# Reading a nanobody interface on a CinA C-terminal domain

An exposed tyrosine sets the character of this site. It sits in a loop of the target, a CinA C-terminal domain-containing protein, with a helix on one side that carries an arginine. The tyrosine offers a broad aromatic face and an open stretch of backbone; the arginine offers a positive charge. A binder here has to satisfy both.

Everything said below about structure or binding comes from computation, not from experiment, and whether any of these designs really binds is unknown.

Target sequence: MELETKILSKDIQQYLYDIKCTVATAESCTGGRIATAIIAVPGASDYFKGGVVSYTNEVKENLLHVSHETLEQETAVSEAVAKQMVVGACETLHTDYAIAATGCAGPSGGTPDIPVGTIWLACGNADDVHTLKLEADYGRDINLAVATNRALRLFIDYLKEKHPHEQAEN

Starting nanobody (VHH) sequence: QVQLQESGGGLVQPGGSLRLSCAASGSISSFFVYGWYRQAPGKQRELVAAIIGDVIFNYADSVKGRFTISRDNAKNTVYLQMNSLKPEDTAVYYCTAEPRTDPDLYWGQGTQVTVSS

The predicted pose of the binder on its target:
Amino acid sequence: MELETKILSKDIQQYLYDIKCTVATAESCTGGRIATAIIAVPGASDYFKGGVVSYTNEVKENLLHVSHETLEQETAVSEAVAKQMVVGACETLHTDYAIAATGCAGPSGGTPDIPVGTIWLACGNADDVHTLKLEADYGRDINLAVATNRALRLFIDYLKEKHPHEQAEN
Amino acid sequence: QVQLQESGGGLVQPGGSLRLSCAASGSISSFFVYGWYRQAPGKQRELVAAIIGDVIFNYADSVKGRFTISRDNAKNTVYLQMNSLKPEDTAVYYCTAEPRTDPDLYWGQGTQVTVSS
Repeated sequence: MELETKILSKDIQQYLYDIKCTVATAESCTGGRIATAIIAVPGASDYFKGGVVSYTNEVKENLLHVSHETLEQETAVSEAVAKQMVVGACETLHTDYAIAATGCAGPSGGTPDIPVGTIWLACGNADDVHTLKLEADYGRDINLAVATNRALRLFIDYLKEKHPHEQAEN
Repeated sequence: QVQLQESGGGLVQPGGSLRLSCAASGSISSFFVYGWYRQAPGKQRELVAAIIGDVIFNYADSVKGRFTISRDNAKNTVYLQMNSLKPEDTAVYYCTAEPRTDPDLYWGQGTQVTVSS
């Protein structure tokens, strides 16, 4: 795991500990890499409840309550699906927040409209979900490492926006 | 914001070597990912090599074992060492950089590499 990714995970741990909140993951293309990065920091069981690896549309629908209509109209590689994965993970795993990733990491499976390297990241909860679209294609392994890092960065930035004074008390 | 400047291209015989450099300058001084892409006449732009941090690399199959990507973080510079060059390597080579805090992908203007007897 890249050093910055581990540093981000430690920062997330401290922030979640200070605000007494919990997190889950909902992962498609990343295959559990975000969860792995979270648990690489000892003590993660205090705030990390678990995750769903929703590698198929059926699992997204059944475990994360992603809309069948949304999957048909926008495909799994979409902002709307990433948002629904966040909300669904919070509901299913009973967490304050969730982090989601869905995309086409390659080397194949892209289309002209959704080229290889397109990955939607999301975090938050039903009240507010932030998203980020990754578009660069560095090859599958790098695309997934980048997605993992950027998912953690998206989440720590989200927490800082929602709780801007928590770190000042430390 | 970020400006990328490639150098080291040129004309070389088959079997020869070149070293491309790409220096990043501007308001951002920390980069997460560097990449090299190339575009031959009449072809689509393709990934040649990419590096994340100091330890994660990827290479196109057509260049594995011949090309090496590396970076110097103190100089915000990425390199592409190209050995055993073939006529098929003829292209404009572009460097890319993705900042550490910002997923925007920045592109250089390109440097021509021509492999010809």

Residues are numbered sequentially along each chain, so the nanobody numbers do not follow an antibody scheme.

The tyrosine is target Tyr138. In the starting model, the nanobody's Val33, Leu47 and Ala50 lie against it, the side chain of Asn58 hydrogen-bonds to its backbone, and Glu98 hydrogen-bonds to it while forming a salt bridge with target Arg150. Farther along CDR3, Arg100 pairs with target Glu4, and Pro103 rests on Leu132 of a neighboring strand. In CDR2, Ile52 and Ile56 cover Ile142. In CDR1, Phe32 sits among Glu2, Val146 and Asn149.

Each round changes the reference, the best design so far. A variant replaces the reference only if it does better; otherwise its mutations are dropped.

## Round 1: Ala50→Tyr and Pro103→Thr

This round pairs Ala50→Tyr in CDR2 with Pro103→Thr in CDR3. The pair is far inferior by the score, and the starting design stays the reference. In the reference, Ala50 is a small side chain resting against target Tyr138, and Pro103 touches target Leu132. The variant gives no placement reliable enough to show new contacts. A likely reason is size: tyrosine is much bulkier than the alanine it replaces. The two mutations came together, so the blame cannot be divided.

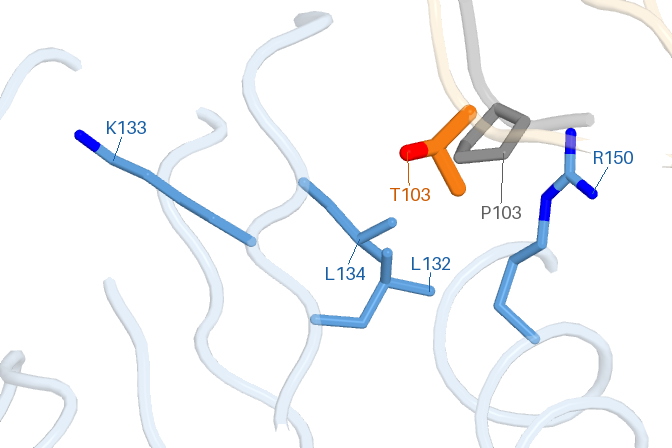
Pro103→Thr near target Leu132, Lys133, Leu134 and Arg150, with the old side chain in gray, the new one in orange and the target's residues in blue. These views use one predicted model apiece and draw its polar contacts as dashes; the text counts only contacts that most of the models share.

## Round 2: Phe32→Tyr, Phe57→Tyr, Asn58→Phe and Glu98→Ala

Four mutations arrive together: Phe32→Tyr in CDR1, Phe57→Tyr and Asn58→Phe in CDR2, and Glu98→Ala in CDR3. The set is predicted to be severely damaging, and the reference is unchanged. Before the change, Asn58 holds the backbone of target Tyr138 and touches Ile142, while Glu98 binds both Tyr138 and Arg150. Phe57 has only a marginal contact with Ile142. The model no longer settles on a trustworthy pose. Alanine has no charge to offer Arg150 and phenylalanine's side chain cannot hydrogen-bond as asparagine's does, which may explain the loss, though no single mutation is isolated.

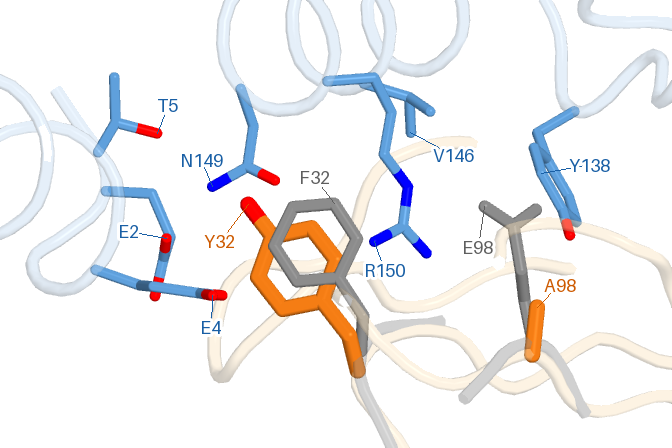
Phe32→Tyr and Glu98→Ala laid onto the earlier design's pose, near target Glu2, Glu4, Tyr138, Val146, Asn149 and Arg150.

## Round 3: Ala50→Leu, Phe57→Tyr, Pro99→Val and Arg100→Phe

Here Ala50→Leu and Phe57→Tyr in CDR2 join Pro99→Val and Arg100→Phe in CDR3. By the model, this variant is far less likely to bind, so the reference stays. In the reference, Arg100 has a salt bridge with target Glu4, and its backbone hydrogen-bonds to Arg150 and Arg153. The backbone of Pro99 also bonds to Arg150. No dependable new contacts can be read. Phenylalanine carries no charge to pair with Glu4, one plausible contributor, but position 50 also gained bulk and the effects cannot be separated.

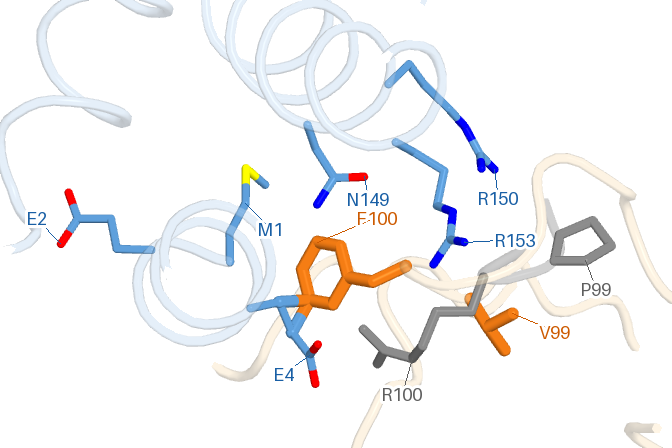
Arg100→Phe and Pro99→Val near target Glu2, Glu4, Asn149, Arg150 and Arg153.

## Round 4: Pro99→Ser, Arg100→Ile, Asp102→Glu and Pro103→Asn

All four mutations fall in CDR3: Pro99→Ser, Arg100→Ile, Asp102→Glu and Pro103→Asn. Together they are predicted to be harmful, plainly though less drastically than the earlier sets, and they are not kept. This time a pose can be read, and it has shifted. Ile100 now lies against target Val146, Asn149 and Arg150 and keeps a backbone hydrogen bond to Arg150, but the salt bridge with Glu4 is gone. Ser99 and Glu102 have no lasting contact, and Asn103 is only marginally near Arg150. Phe32 loses its neighbors, while Ser30 and Phe31 pick up Glu4 and Val33 moves onto Ile142. The lost charge pairing probably matters, since isoleucine is neutral, but it is not shown to be the sole cause.

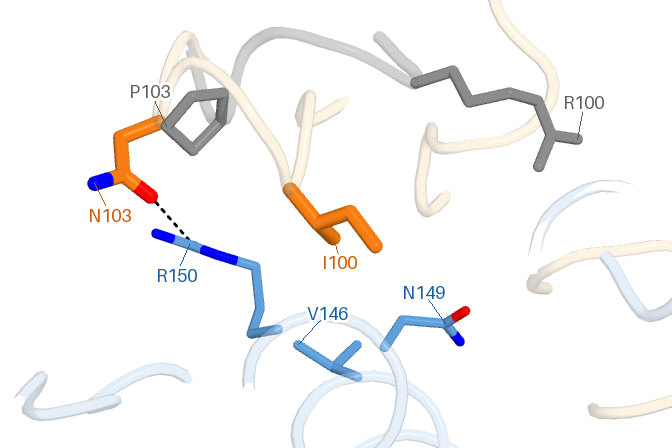
Arg100→Ile and Pro103→Asn near target Val146, Asn149 and Arg150, with the old binder laid onto the new pose.

## Round 5: Phe32→Gly

A single mutation, Phe32→Gly in CDR1, is predicted to be very damaging, and the reference holds. Phe32 lies against target Glu2, Val146 and Asn149; Gly32 makes no lasting contact with the target. Because nothing else changed, the loss belongs to this position. The simplest inference is that glycine, having no side chain, leaves that part of the helix uncovered.

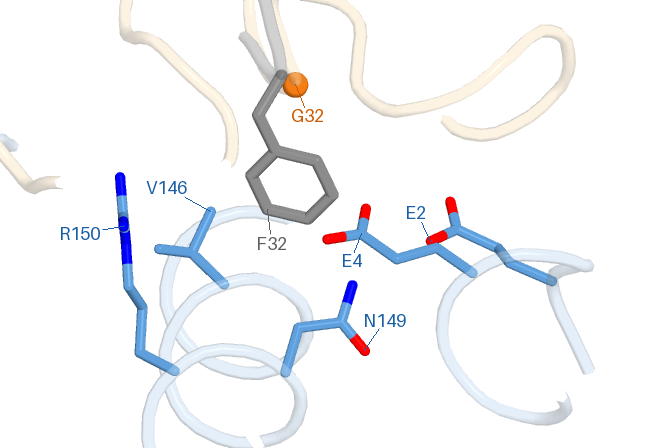
Phe32→Gly near target Glu2, Glu4, Val146, Asn149 and Arg150.

## Round 6: Ile56→Val, Phe57→Ile, Asn58→Tyr and Glu98→Trp

Three neighbors in CDR2 change, Ile56→Val, Phe57→Ile and Asn58→Tyr, along with Glu98→Trp in CDR3. The set is far inferior by the score and is discarded. In the reference, Ile56 and Asn58 both touch target Ile142, Asn58 also holds the backbone of Tyr138, and Glu98 bridges Tyr138 and Arg150. The variant's placement is too uncertain to interpret. Tryptophan is large and neutral, so it cannot replace the charge facing Arg150; that is a reasonable suspicion, not an isolated cause.

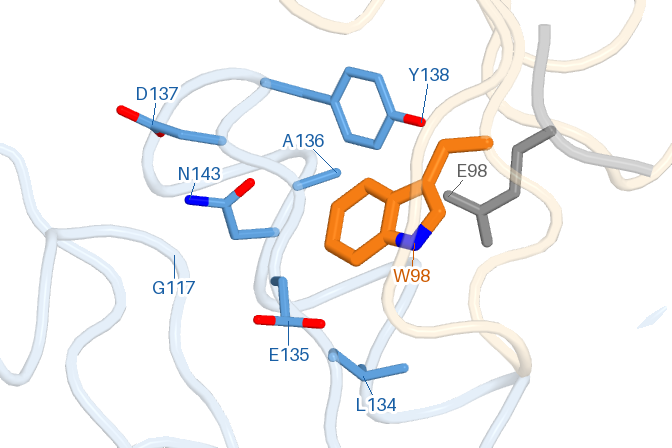
Glu98→Trp laid onto the earlier design's pose, near target Leu134, Ala136, Asp137, Tyr138 and Asn143.

## Round 7: Arg100→Lys

One CDR3 mutation, Arg100→Lys, is superior by the score and becomes the new reference. Lys100 keeps the contact and salt bridge with target Glu4, as well as the backbone hydrogen bond to Arg150, though the one to Arg153 is no longer seen. Around it, Phe32 now reaches Glu4, Ile56 moves from Ile142 to Glu2, and Glu98 gains contact with Tyr138. Lysine preserves the positive charge, which fits the acidic partner. Why it should beat arginine is less clear; the small rearrangements nearby may contribute.

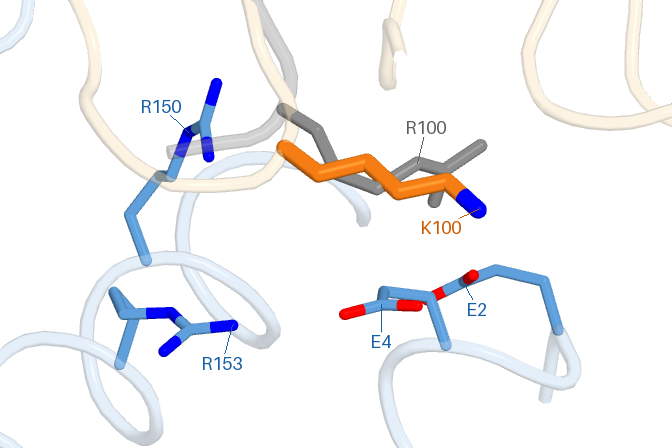
Arg100→Lys near target Glu2, Glu4, Arg150 and Arg153.

## Round 8: Phe32→Tyr, Ile52→Gly, Thr101→Pro and Leu105→Val

This set spans all three loops: Phe32→Tyr in CDR1, Ile52→Gly in CDR2, and Thr101→Pro with Leu105→Val in CDR3. It is predicted to be tolerated, with no real change, and the Lys100 design remains the reference. Tyr32 keeps contact with target Glu4, Asn149 and Arg150 and adds a hydrogen bond to Glu4, but leaves Glu2 and Val146. Gly52 loses most of the contact that Ile52 had with Glu2 and Ile142. Meanwhile Ile56 swings from Glu2 to Asp141 and Ile142, and Val33 reaches Ile142. Positions 101 and 105 stay marginal. Gains and losses may offset one another, but the contacts do not prove it.

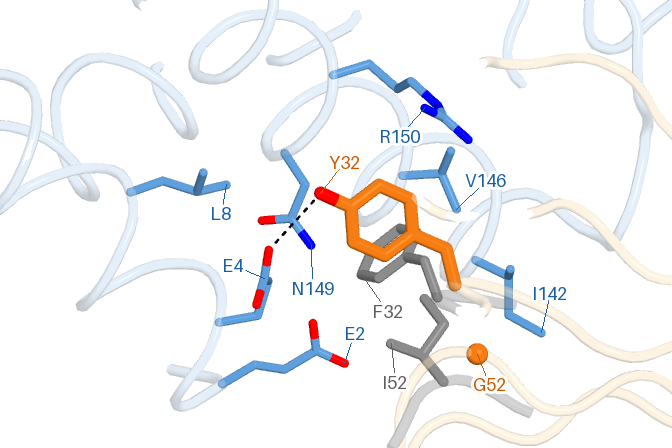
Phe32→Tyr and Ile52→Gly near target Glu2, Glu4, Ile142, Val146, Asn149 and Arg150.

## Round 9: Phe57→Leu, Asn58→Arg, Thr96→Arg and Pro103→Ile

Phe57→Leu and Asn58→Arg in CDR2 are combined with Thr96→Arg and Pro103→Ile in CDR3. By the model, the result is far less likely to bind, and the reference is kept. Asn58 is again the best-connected of the four, joined to the backbone of target Tyr138 and touching Ile142; Pro103 meets Leu132, and Thr96 is only loosely near Tyr138. No reliable pose emerges. Arginine is longer than asparagine and charged, so it may not fit the same spot, but the round cannot single it out.

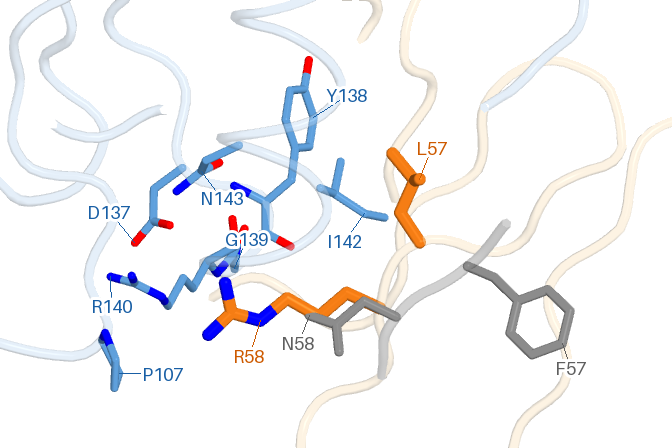
Asn58→Arg and Phe57→Leu laid onto the earlier design's pose, near target Asp137, Tyr138, Gly139, Ile142 and Asn143.

## Round 10: Leu105→Ile

Leu105→Ile, at the end of CDR3, is predicted to be harmless on its own: the variant is level with the reference and does not replace it. Leu105 has only a faint contact with target Ala136 and Tyr138. Ile105 settles more firmly against Ala136, while Ile56 loses its contact with Glu2. Exchanging one nonpolar side chain for another of equal size is a mild change, consistent with the flat result.

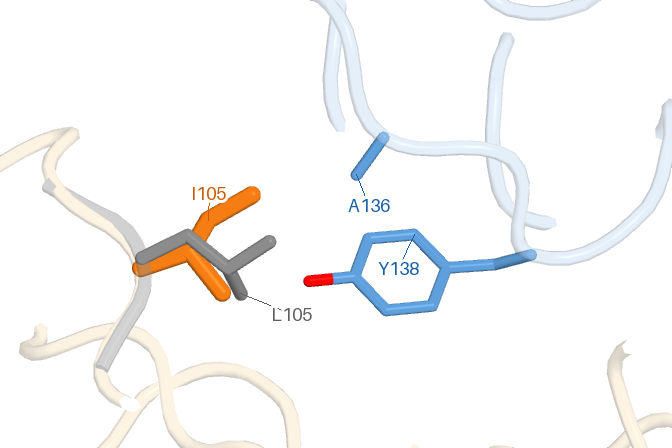
Leu105→Ile near target Ala136 and Tyr138.

## Round 11: Phe32→Glu, Val55→Glu, Phe57→Lys and Leu105→Ile

Leu105→Ile returns with Phe32→Glu in CDR1 and Val55→Glu and Phe57→Lys in CDR2. The combination is predicted to be advantageous, and all four mutations enter the reference. Glu32 gives up most of the phenylalanine's contacts for a hydrogen bond to target Asn149 and a salt bridge with Arg153, although it also lies near the negative charge of Glu4. Opposite charges at Arg153 offer a plausible reason for the gain. Glu55 makes no lasting contact, Lys57 stays marginal at Ile142, and Ile105 touches Ala136. Ile52 shifts from Glu2 to Ala145 and Val146, while Tyr37 loses its hydrogen bond to the backbone of Asp137. Since Leu105→Ile alone changed nothing, the other mutations are the likelier source, but none is isolated.

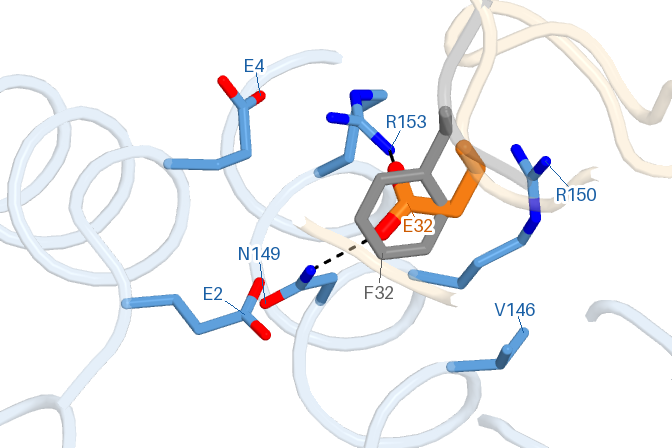
Phe32→Glu near target Glu2, Glu4, Val146, Asn149, Arg150 and Arg153.

## Round 12: Asp54→Glu

Asp54→Glu in CDR2 is predicted to be tolerated, with the score essentially unmoved, and the reference stands. Both side chains have only a slight contact with target Glu2. The charge is the same and the position lies at the fringe, so little was at stake.

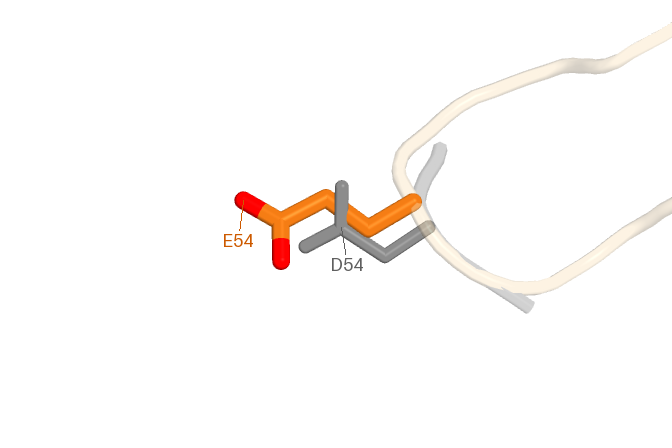
Asp54→Glu, with no target residue close enough to be drawn.

## Round 13: Asp102→Ser

The CDR3 mutation Asp102→Ser leaves the score about where it was; it is predicted to be harmless and is not carried forward. Residue 102 hydrogen-bonds to target Arg150 through its own backbone, and that bond survives with serine. A backbone contact does not depend directly on side-chain charge, which would explain the indifference.

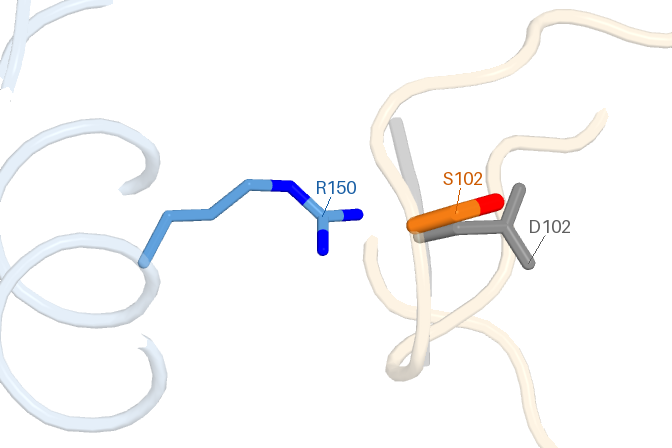
Asp102→Ser near target Arg150.

## Round 14: Asn58→Glu, Glu98→His, Pro99→Lys and Thr101→Asn

Asn58→Glu in CDR2 meets three CDR3 mutations: Glu98→His, Pro99→Lys and Thr101→Asn. This set is predicted to be extremely harmful, and the reference does not move. It alters the two side chains that hydrogen-bond to target Tyr138, Asn58 and Glu98, as well as Pro99, whose backbone bonds to Arg150. The predicted complex is too unsure to yield contacts. Histidine lacks the negative charge that pairs with Arg150, a likely but unproven part of the problem.

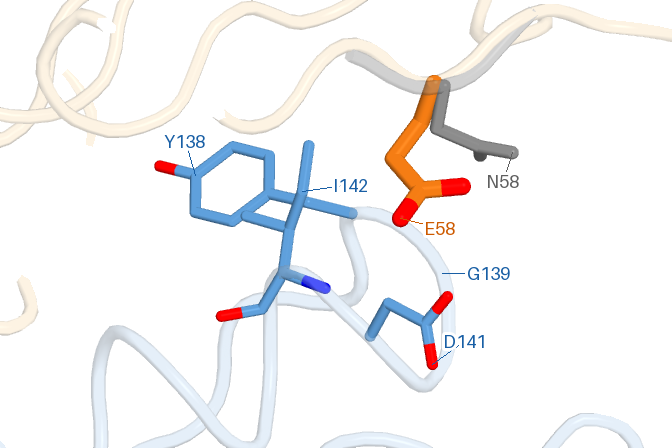
Asn58→Glu laid onto the earlier design's pose, near target Tyr138, Gly139, Asp141 and Ile142.

## Round 15: Thr101→Lys

Thr101→Lys in CDR3 neither helps nor hurts: it is predicted to be tolerated, and the reference is retained. Threonine and lysine alike have just a passing contact with target Arg150. A side chain this loosely engaged probably contributes little whichever it is.

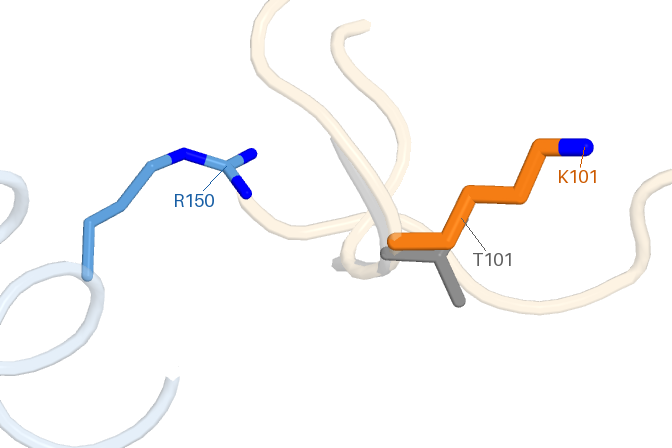
Thr101→Lys near target Arg150.

## Round 16: Ile56→Leu and Asp102→Arg

Ile56→Leu in CDR2 and Asp102→Arg in CDR3 are superior by the score as a pair, and both join the reference. Ile56 had been resting on target Glu2; Leu56 turns to Asp141 and Ile142. Arg102 keeps the same backbone hydrogen bond to Arg150. A nonpolar leucine beside Ile142 is a sensible match, so it may account for the gain, but neither mutation was tried alone here.

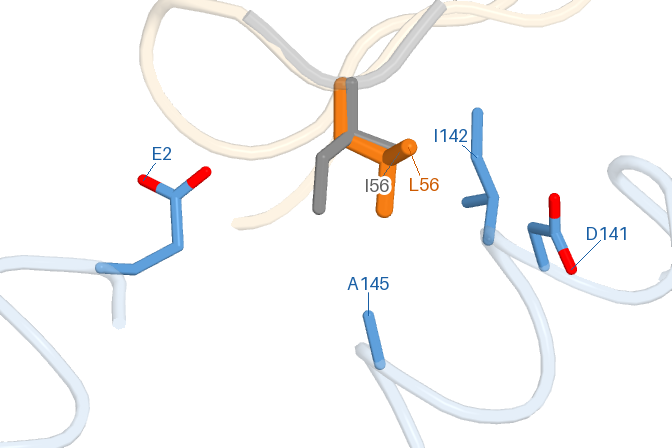
Ile56→Leu near target Glu2, Asp141, Ile142 and Ala145.

## Round 17: Asn58→Leu, Glu98→Thr, Lys100→Leu and Arg102→His

The mutations are Asn58→Leu in CDR2 and Glu98→Thr, Lys100→Leu and Arg102→His in CDR3. By the model, binding becomes far less likely, and the reference survives. Glu98 and Lys100 form salt bridges with target Arg150 and Glu4, and Asn58 holds the backbone of Tyr138. No firm pose remains after the change. Threonine and leucine are neutral, so neither salt bridge can be kept, a probable reason among several possible ones.

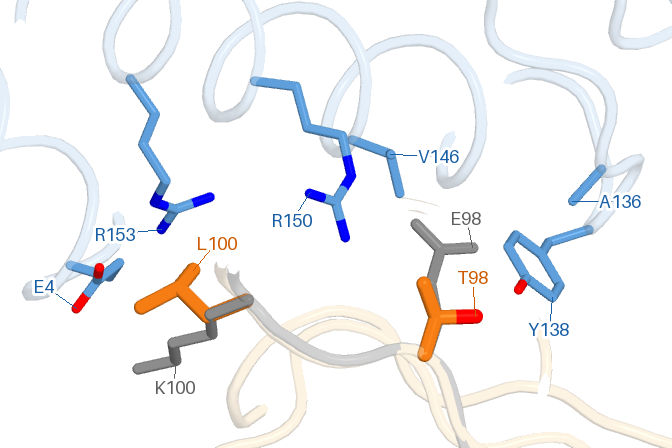
Lys100→Leu and Glu98→Thr laid onto the earlier design's pose, near target Glu4, Tyr138, Val146, Arg150 and Arg153.

## Round 18: Ala50→Asp, Asn58→Ser, Arg102→Gln and Ile105→Leu

Ala50→Asp and Asn58→Ser in CDR2 are joined by Arg102→Gln and Ile105→Leu in CDR3. The set is far inferior by the score, and the reference is again unchanged. Ala50 and Asn58 both engage target Tyr138; Arg102 contributes its backbone, and Ile105 only brushes Ala136 and Tyr138. The new arrangement cannot be read with confidence. Aspartate puts a charge where a small nonpolar side chain met an aromatic ring, which may be costly, but the cause remains shared.

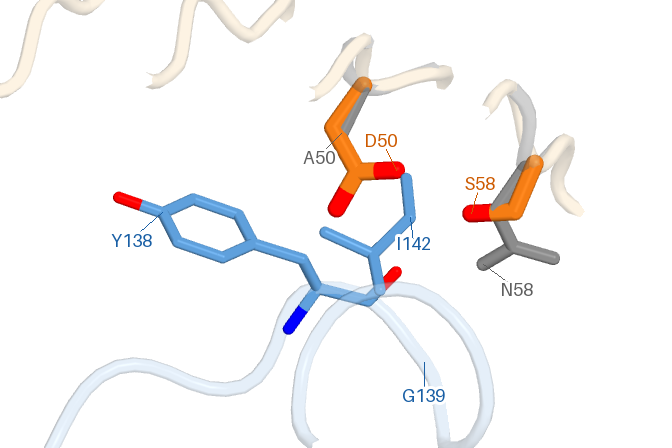
Asn58→Ser and Ala50→Asp laid onto the earlier design's pose, near target Tyr138, Gly139 and Ile142.

## The best design

The best design is the reference set in the round with Ile56→Leu and Asp102→Arg. It differs from the start by Phe32→Glu, Val55→Glu, Ile56→Leu, Phe57→Lys, Arg100→Lys, Asp102→Arg and Leu105→Ile. It is far superior to the start by the score, and its interface is predicted with confidence.

Final sequence: QVQLQESGGGLVQPGGSLRLSCAASGSISSFEVYGWYRQAPGKQRELVAAIIGDELKNYADSVKGRFTISRDNAKNTVYLQMNSLKPEDTAVYYCTAEPKTRPDIYWGQGTQVTVSS

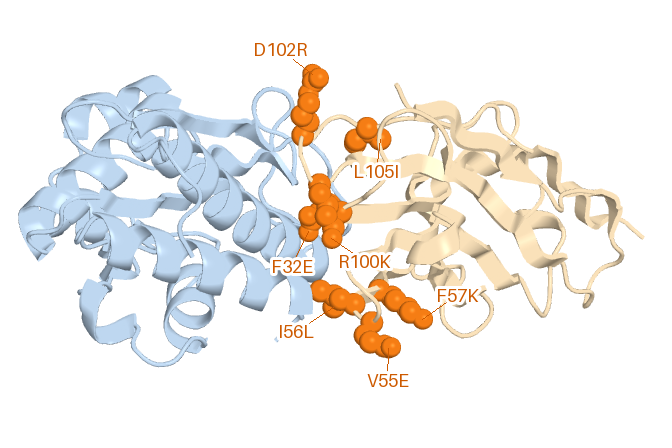
The whole final complex, with the target in pale blue, the binder in pale orange and the side chains that differ from the start as orange spheres.

## What this target wants from a binder

The predictions favor building around target Tyr138. A small nonpolar residue at binder position 50 suits it, alongside Val33 and Leu47, and Asn58 holds its backbone. Every round that lost a readable pose changed position 50 or 58, and no replacement at either was ever kept. They were never tested alone, though, so this is a strong hint rather than proof.

The second demand is charge. Glu98 faces Arg150, and each set that replaced it, always with a residue lacking its negative charge, did far worse. Position 100 favors a positive side chain opposite Glu4: lysine improved on arginine by itself, while sets with phenylalanine, isoleucine or leucine fared worse. Position 32 needs a side chain that engages the helix. Glycine alone was very damaging, tyrosine was tolerated in one set, and glutamate, able to reach Asn149 and Arg153, came with a gain.

Nonpolar residues at 52 and 56 suit the patch around Ile142, although a set with glycine at 52 was tolerated. Pro103 covers Leu132 and, in the final model, Leu134; its replacements appeared only in losing sets. The backbones of residues 99, 100 and 102 all bond to Arg150, so the course of CDR3 matters as well as its side chains.

There is more freedom at 54, 101 and 102, where single mutations changed little, and in the choice between leucine and isoleucine at 105. What the predictions advise against is bulk or charge at 50, loss of Asn58, and neutral residues at 98 or 100.